The target is a WYL domain-containing protein from Geodermatophilaceae, possibly a single domain of it: MPDMASDLRRIDPPRVVQVQLDDGRWVEGFQDAWVRQSDGSWRASVSYRLDHEWGRGTHLAALPPERVRLAAILDSVKEL

The starting design is a 93-residue minibinder: MELEEYKKFLKHEDGYPPRVVIKKKEMTKEEVFEILKKVAKEEEYKEFKKIAEMGAEFNEETGKVDIVIFLKDEKNAEKAYKILKKYIEKYLN

Predicted structure:
């Protein structure tokens, strides 16, 4: 069982990240927190927007670290 | 099933004018996608797009979905809402 004092580590202001979608694409989003899961792992609390044929979708998710990365450290090799 | 009407004007910091949120108590992400696709094909949707944008907010953790109207001008809120509600209701039942 995790013994950390907090299950939420806020990032204020939210930082610009890239988020990997289920189809492998990376899109820009914002991370506002790290949230610890019951198994002790951490997930990024993120928001991202997608344009759909019907309009804009805003998605809120808690994603594992490997699906989130800082925009300033984007490396095109990992996208291949 | 009835739409729950919710009118909320959000601040402009996200680059959009005030918006109206239309909530449905029990609607999956897939159901919203299909309904909005059909709504986007309506002829009257061309008039809607002159004053607004249609969108949705998905909470992937809870499964909650809100249908959202992004307004270019607050004065058009009622007109945009009436157009969108009509077609959403058409395809709900």
């Amino acid at each position: 069982m995790p013994d950390m004092a907090s299950d939420l580590r806020r990032i204020d202001p939210p930082r610009v990240v890239q988020v990997q979608l289920d189809d492998g694409r990376w899109v820009e989003g914002f991370q506002d927190a790290w949230v610890r899961q019951s198994d002790g792992s951490w997930r990024a609390s993120v928001s991202y927007r997608l344009d759909h044929e019907w309009g804009r979708g805003t998605h809120l998710a808690a994603l594992p670290p490997e699906r989130v990365r800082l925009a300033a450290i984007l490396d095109s090799v990992k996208e291949l | 099933m009835e739409l729950e009407e919710y009118k909320k004007f959000l601040k402009h910091e996200d680059g959009y004018p005030p918006r109206v949120v239309i909530k449905k108590k029990e609607m999956t992400k897939e159901e919203v996608f299909e309904i909005l696709k059909k709504v986007a094909k309506e002829e009257e949707y061309k008039e809607f797009k002159k004053i607004a944008e249609m969108g949705a907010e998905f909470n992937e953790e809870t499964g909650k979905v809100d249908i959202v109207i992004f307004l270019k001008d607050e004065k058009n809120a009622e007109k945009a809402y009436k157009i969108l509600k009509k077609y959403i209701e058409k395809y709900l039942n």

The site is a target strand running from Gly55 to Ala62, together with the preceding turn at Glu53 and Trp54. The binder's second strand pairs with the target strand through backbone hydrogen bonds, while its second helix rests against Trp54. All structures and binding effects here are computed, not measured. Each mutant is compared with the working design, the best one so far.

Q: Binder Phe33 packs against target His52 and Trp54, Asn59 grazes target Leu60, and Glu61 contacts target Ala61 and Ala62. If we make F33V+N59I+E61I, do we lose affinity?

A: Yes, predicted affinity falls sharply, and no reliable pose emerges. Valine may be too short to replace the ring, but the three changes cannot be judged separately.

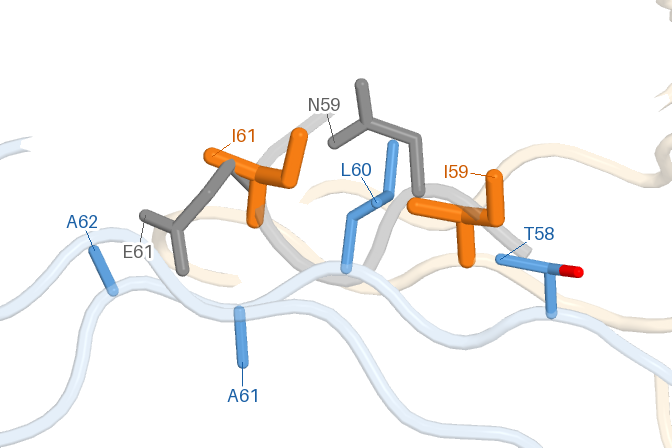
E61I and N59I near target Thr58, Leu60, Ala61 and Ala62, with old side chains gray, new ones orange and target residues blue. Throughout, dashed lines are the polar contacts of just the one model drawn; the text follows the consensus of the predictions, so the two can differ.

Q: Binder Phe58 packs against target Trp54, Gly57 and His59, Asn59 grazes target Leu60, and Phe70 lies on target Arg56. Is F58M+N59W+F70E enhancing, neutral or detrimental?

A: Neutral, as modelled, so the working design stays. Binder Met58 keeps the contacts with target Gly57 and His59 but misses Trp54. Binder Trp59 packs on target Leu60, and Glu70 forms a salt bridge with target Arg49. Backbone bonds to target Arg56 disappear, so gains and losses may cancel.

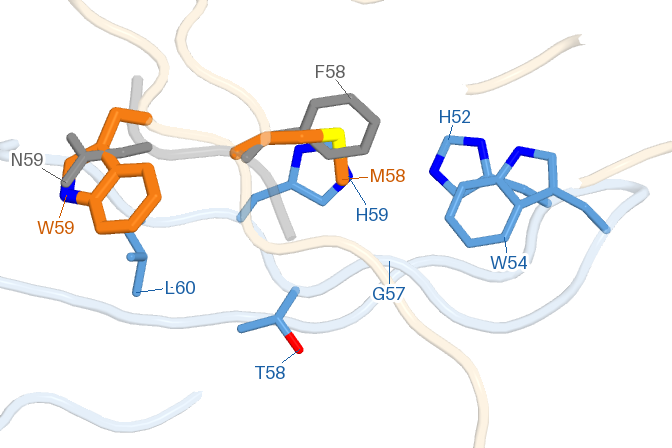
F58M and N59W with target His52, Trp54 and Gly57 through Leu60.

Q: Binder Lys37, in the second helix, rests against target Glu53. Imagine a version differing only by K37F. How would its affinity compare?

A: Predicted affinity is much lower, with no dependable pose. A flexible, positive side chain probably suits this acidic neighbor better than a rigid, uncharged ring.

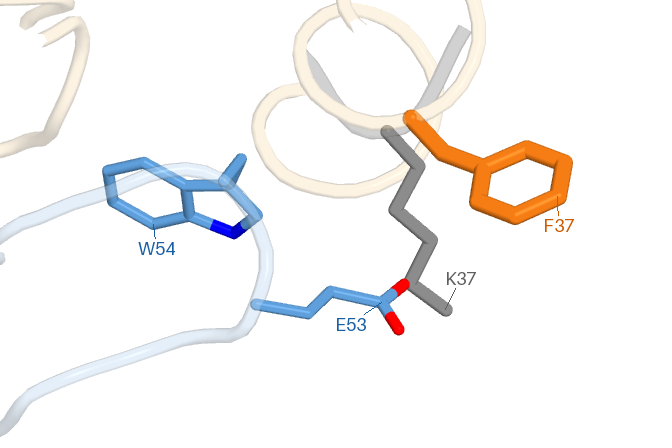
K37F, overlaid on the earlier pose, with target Glu53 and Trp54.

Q: Binder Phe58 sits in the paired strand, its ring against target Trp54, Gly57 and His59. Suppose someone swaps in F58N. Is that an upgrade?

A: No, a predicted downgrade, and the binder's placement becomes uncertain. Small, polar asparagine probably cannot cover the surface that the ring does.

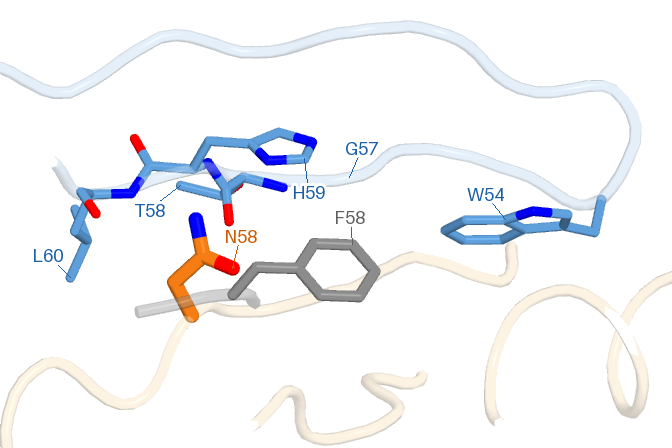
F58N, overlaid on the earlier pose, with target Trp54 and Gly57 through Leu60.

Q: With F58K replacing that same ring between target Trp54 and His59, is binding tightened or loosened?

A: Loosened, by the look of the prediction, with no trustworthy pose. Lysine has length, but likely puts a charge where nonpolar packing fits better.

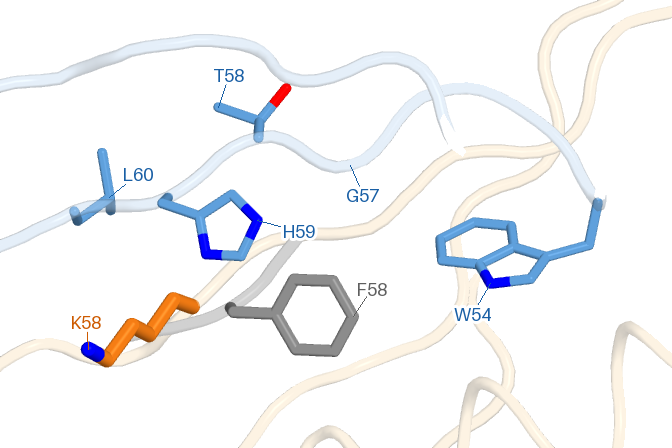
F58K, overlaid on the earlier pose, with target Trp54 and Gly57 through Leu60.

Q: Binder Phe33 reaches from the second helix to target His52 and Trp54. Does the F33Q mutant hold on more tightly?

A: Seemingly yes, in the model, and it becomes the working design. Gln33 both packs against target Trp54 and hydrogen-bonds to it, and binder Lys37 now touches that ring too. Glutamine's combination of reach and a polar tip may explain the gain.

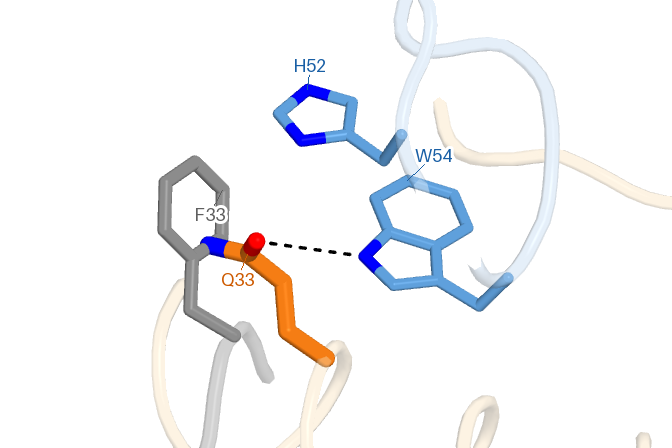
F33Q with target His52 and Trp54.

Q: Binder Leu36 packs on target Trp54. Binder Glu60, in a loop, hydrogen-bonds to target His59 and contacts target Leu60 and Ala61. If we make L36I+E60D, do we lose affinity?

A: Yes, computed affinity drops steeply. Ile36 still touches target Trp54, but the shorter Asp60 loses the bond to target His59. The pose shifts, and binder Gln33 loses its hydrogen bond as well. Either change could be responsible.

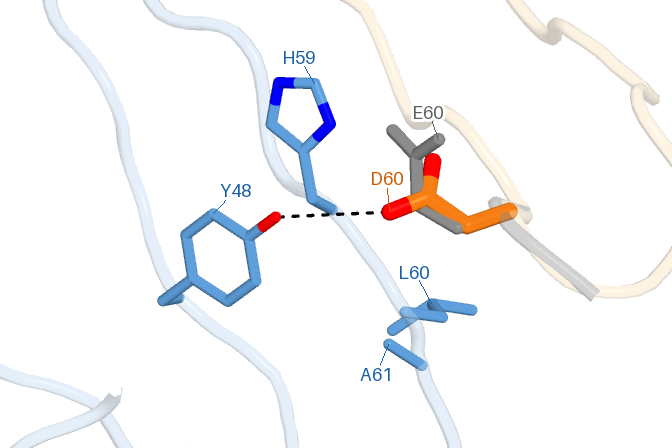
E60D with target Tyr48, His59, Leu60 and Ala61.

Q: Binder Met54 now only brushes target Trp54, Gly55 and Arg56, while Phe58 lies against target Trp54, Gly57 and His59. How would you classify M54H+F58N?

A: Strongly detrimental in the prediction, with no convincing pose. F58N was unfavorable alone, so it probably contributes, while the role of His54 is unresolved.

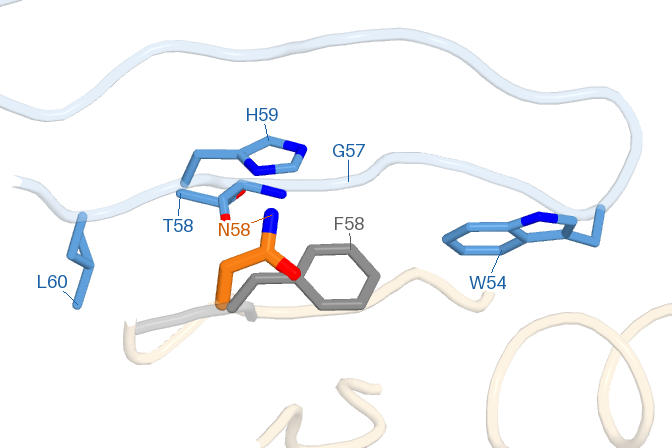
F58N, overlaid on the earlier pose, with target Trp54 and Gly57 through Leu60.

Q: Binder Asn59, in the paired strand, makes only glancing contact with target Leu60. How would a version carrying just N59D compare?

A: Predicted affinity is roughly unchanged, and the change is not kept. Aspartate makes the same marginal contact, so its charge probably has little to act on.

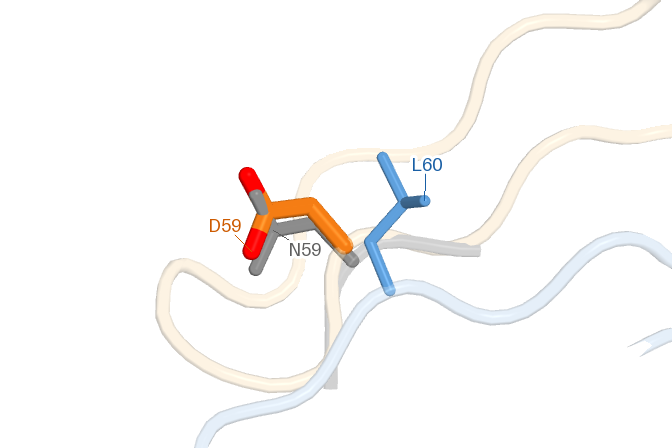
N59D with target Leu60.

Q: Binder Tyr81, in the fourth helix, has no lasting contact with the target. Would Y81F be an upgrade?

A: No, more of a wash by computation, and it is set aside. Phe81 also stays clear of the interface. The pose shifts, bringing binder Ala40 and Met54 against target Trp54 and breaking the salt bridge from binder Glu53 to target Arg56.

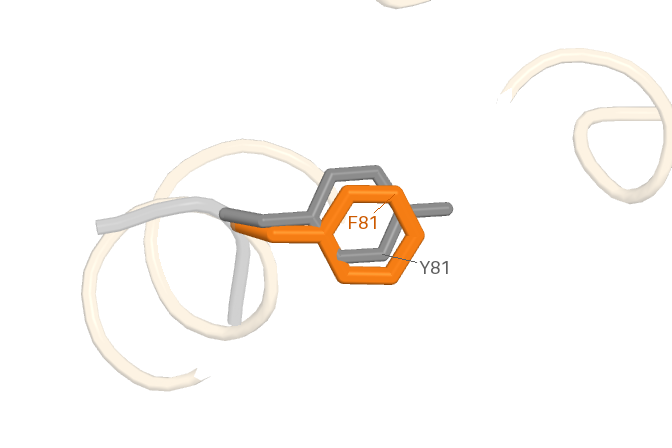
Y81F, with no target residue close enough to draw.

Q: Binder Glu57 now lies on target Leu60. Binder Glu60 contacts target His59, Leu60 and Ala61, and Glu61 contacts target Ala61 and Ala62. With E57D+E60L+E61I, is binding tightened or loosened?

A: Tightened, according to the model, and all three changes enter the working design. Binder Leu60 packs on target His59 and Ala61, Ile61 covers both target alanines, and Asp57 only skims target Thr58. Binder Lys29 gains a hydrogen bond to target His59, though the salt bridge to target Arg56 goes. Nonpolar side chains plausibly suit the alanine patch better than acids, but no single change can claim the credit.

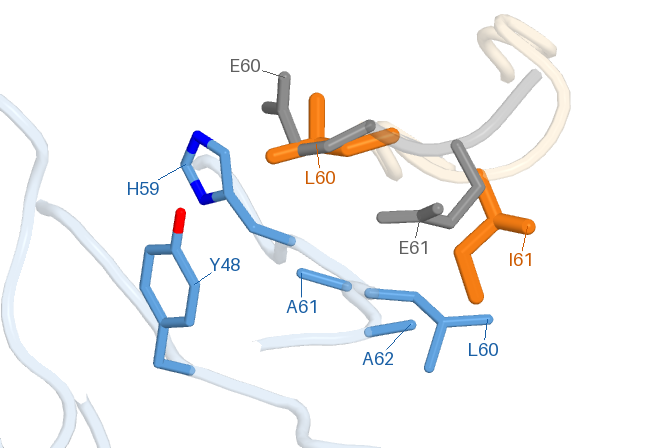
E60L and E61I with target Tyr48 and His59 through Ala62.

Q: Binder Phe58 still packs against target Trp54, Gly57 and His59. Does the F58W mutant hold on more tightly?

A: Seemingly not; its predicted grip loosens. Trp58 retains the backbone bonds and touches target Trp54 and His59, but loses Gly57. The larger ring may fit less snugly over the glycine.

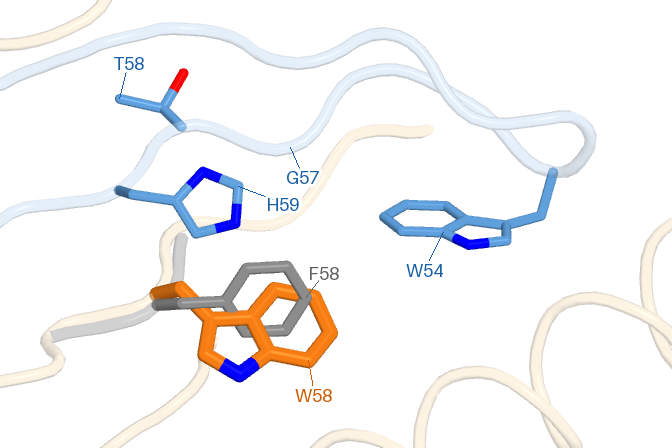
F58W with target Trp54, Gly57, Thr58 and His59.

Q: Binder Lys37, Ala56 and Phe58 all touch target Trp54, and the last two also pair with the target strand. If we make K37N+A56Q+F58A, do we lose affinity?

A: Yes, the predicted loss is large. Binder Asn37 and Gln56 still reach target Trp54 and the strands stay paired, but Ala58 supplies none of the ring's packing. Binder Lys29 also loses its bond to target His59. The missing ring is a likely cause, though it is not isolated here.

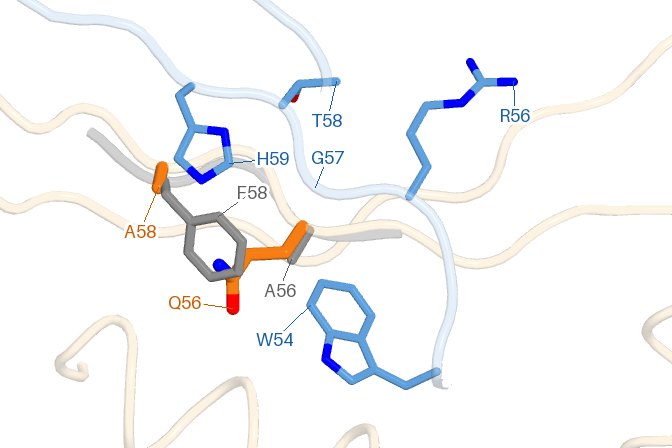
F58A and A56Q with target Trp54 and Arg56 through His59.

Q: Binder Gln33 rests on target Trp54, and Asp57 skims target Thr58. Is Q33L+D57S enhancing, neutral or detrimental?

A: Markedly detrimental, as computed. Leu33 still packs on target Trp54 and Ser57 remains peripheral, while binder Leu60 comes away from target His59. Losing glutamine's polar tip may matter, but these small contact differences hardly explain so large a drop.

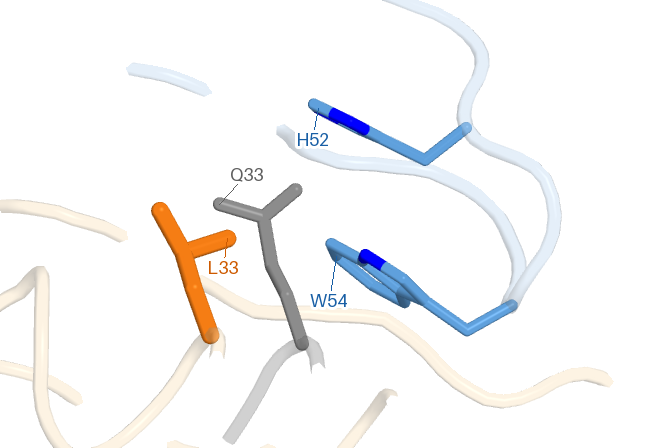
Q33L with target His52 and Trp54.

Q: Binder Gln33, Ala56 and Phe58 surround target Trp54. Imagine a version with Q33D+A56L+F58K. How would its affinity compare?

A: Modelled affinity is far lower, and the binder docks differently. Asp33 hydrogen-bonds to target Trp54 without packing on it, Leu56 touches target Trp54 and His59, and Lys58 keeps only a backbone bond to target Leu60. Leucine's bulk may displace the strand, though F58K was already unfavorable alone.

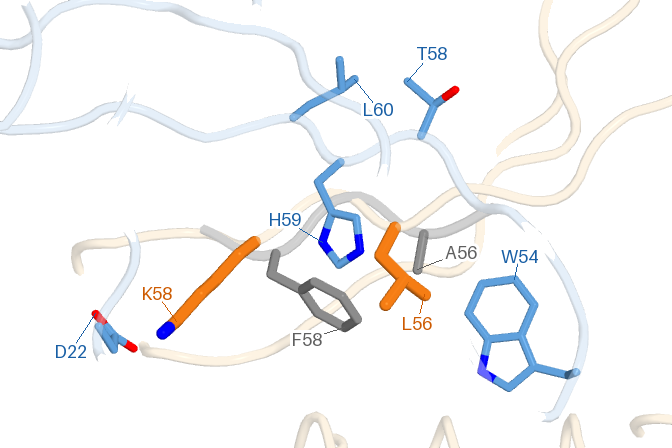
A56L and F58K, with the old binder overlaid on the new pose, near target Asp22, Trp54, Thr58, His59 and Leu60.

Q: Binder Gln33 touches target Trp54, and Phe58 spans target Trp54, Gly57 and His59. Suppose someone swaps in Q33L+F58Y. Is that an upgrade?

A: No, a major predicted downgrade. The pose shifts, Leu33 scarcely reaches target Trp54, and Tyr58 packs only on target His59, losing the backbone bond to target Thr58. The added hydroxyl may crowd the site, but Q33L also appeared in another poor mutant.

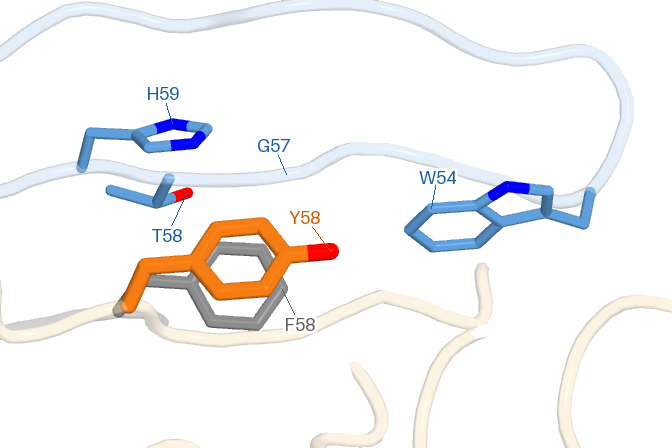
F58Y with target Trp54, Gly57, Thr58 and His59.

Q: In the binder's third strand, Val65 makes no steady target contact and Phe70 now only grazes target Arg56. With V65I+F70Y, is binding tightened or loosened?

A: Tightened, the prediction suggests, and both changes are kept. Neither new side chain steadily touches the target. Instead, binder Leu3 and Tyr6 gain contact with target Phe30, and Phe9 with target Thr58. The effect may be indirect, perhaps through repositioning of the first helix.

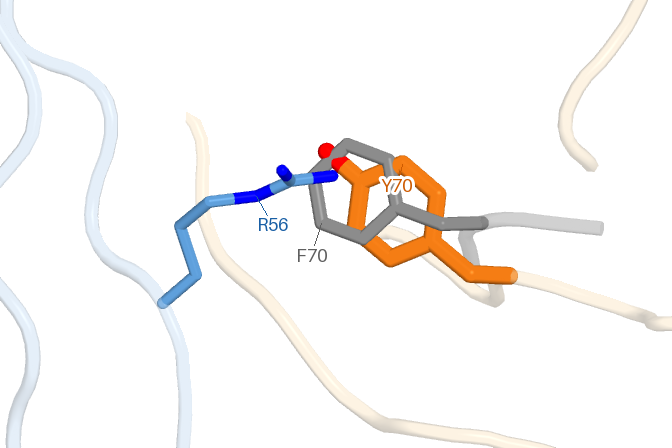
F70Y with target Arg56.

That mutant is the best overall. It carries F33Q+E57D+E60L+E61I+V65I+F70Y and is predicted to bind far better than the start, with a confidently modelled interface.

Its sequence is: MELEEYKKFLKHEDGYPPRVVIKKKEMTKEEVQEILKKVAKEEEYKEFKKIAEMGADFNLITGKIDIVIYLKDEKNAEKAYKILKKYIEKYLN

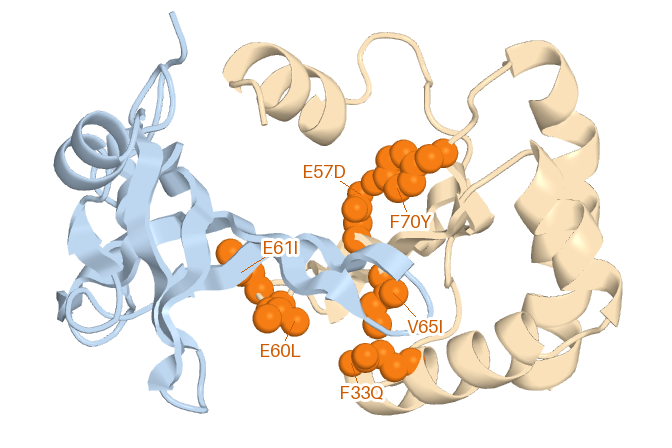
The final complex, with the target pale blue, the binder pale orange and side chains that differ from the start as orange spheres.

The predictions favor a binder whose residues 56, 58 and 60 pair by their backbones with target Arg56, Thr58 and Leu60, while Gln33, Leu36, Lys37, Met54, Ala56 and Phe58 enclose target Trp54. At binder position 58 they favor phenylalanine: asparagine, lysine and tryptophan each do worse alone, and methionine breaks even only alongside other changes. At 33 they favor glutamine, which in the final model hydrogen-bonds to target His52 and Trp54, and at 37 lysine over phenylalanine.

Further along the site, the favored design places nonpolar residues at binder positions 60 and 61 over target Ala61 and Ala62, with binder Lys29 bonding to target His59. Its first helix adds hydrophobic contact with target Pro14 and Phe30. Binder positions 59 and 81 tolerate conservative changes. The predictions argue against charging, shrinking or enlarging the ring at 58 and, less certainly because they came in combinations, against leucine at 33, bulk at 56 and aspartate at 60.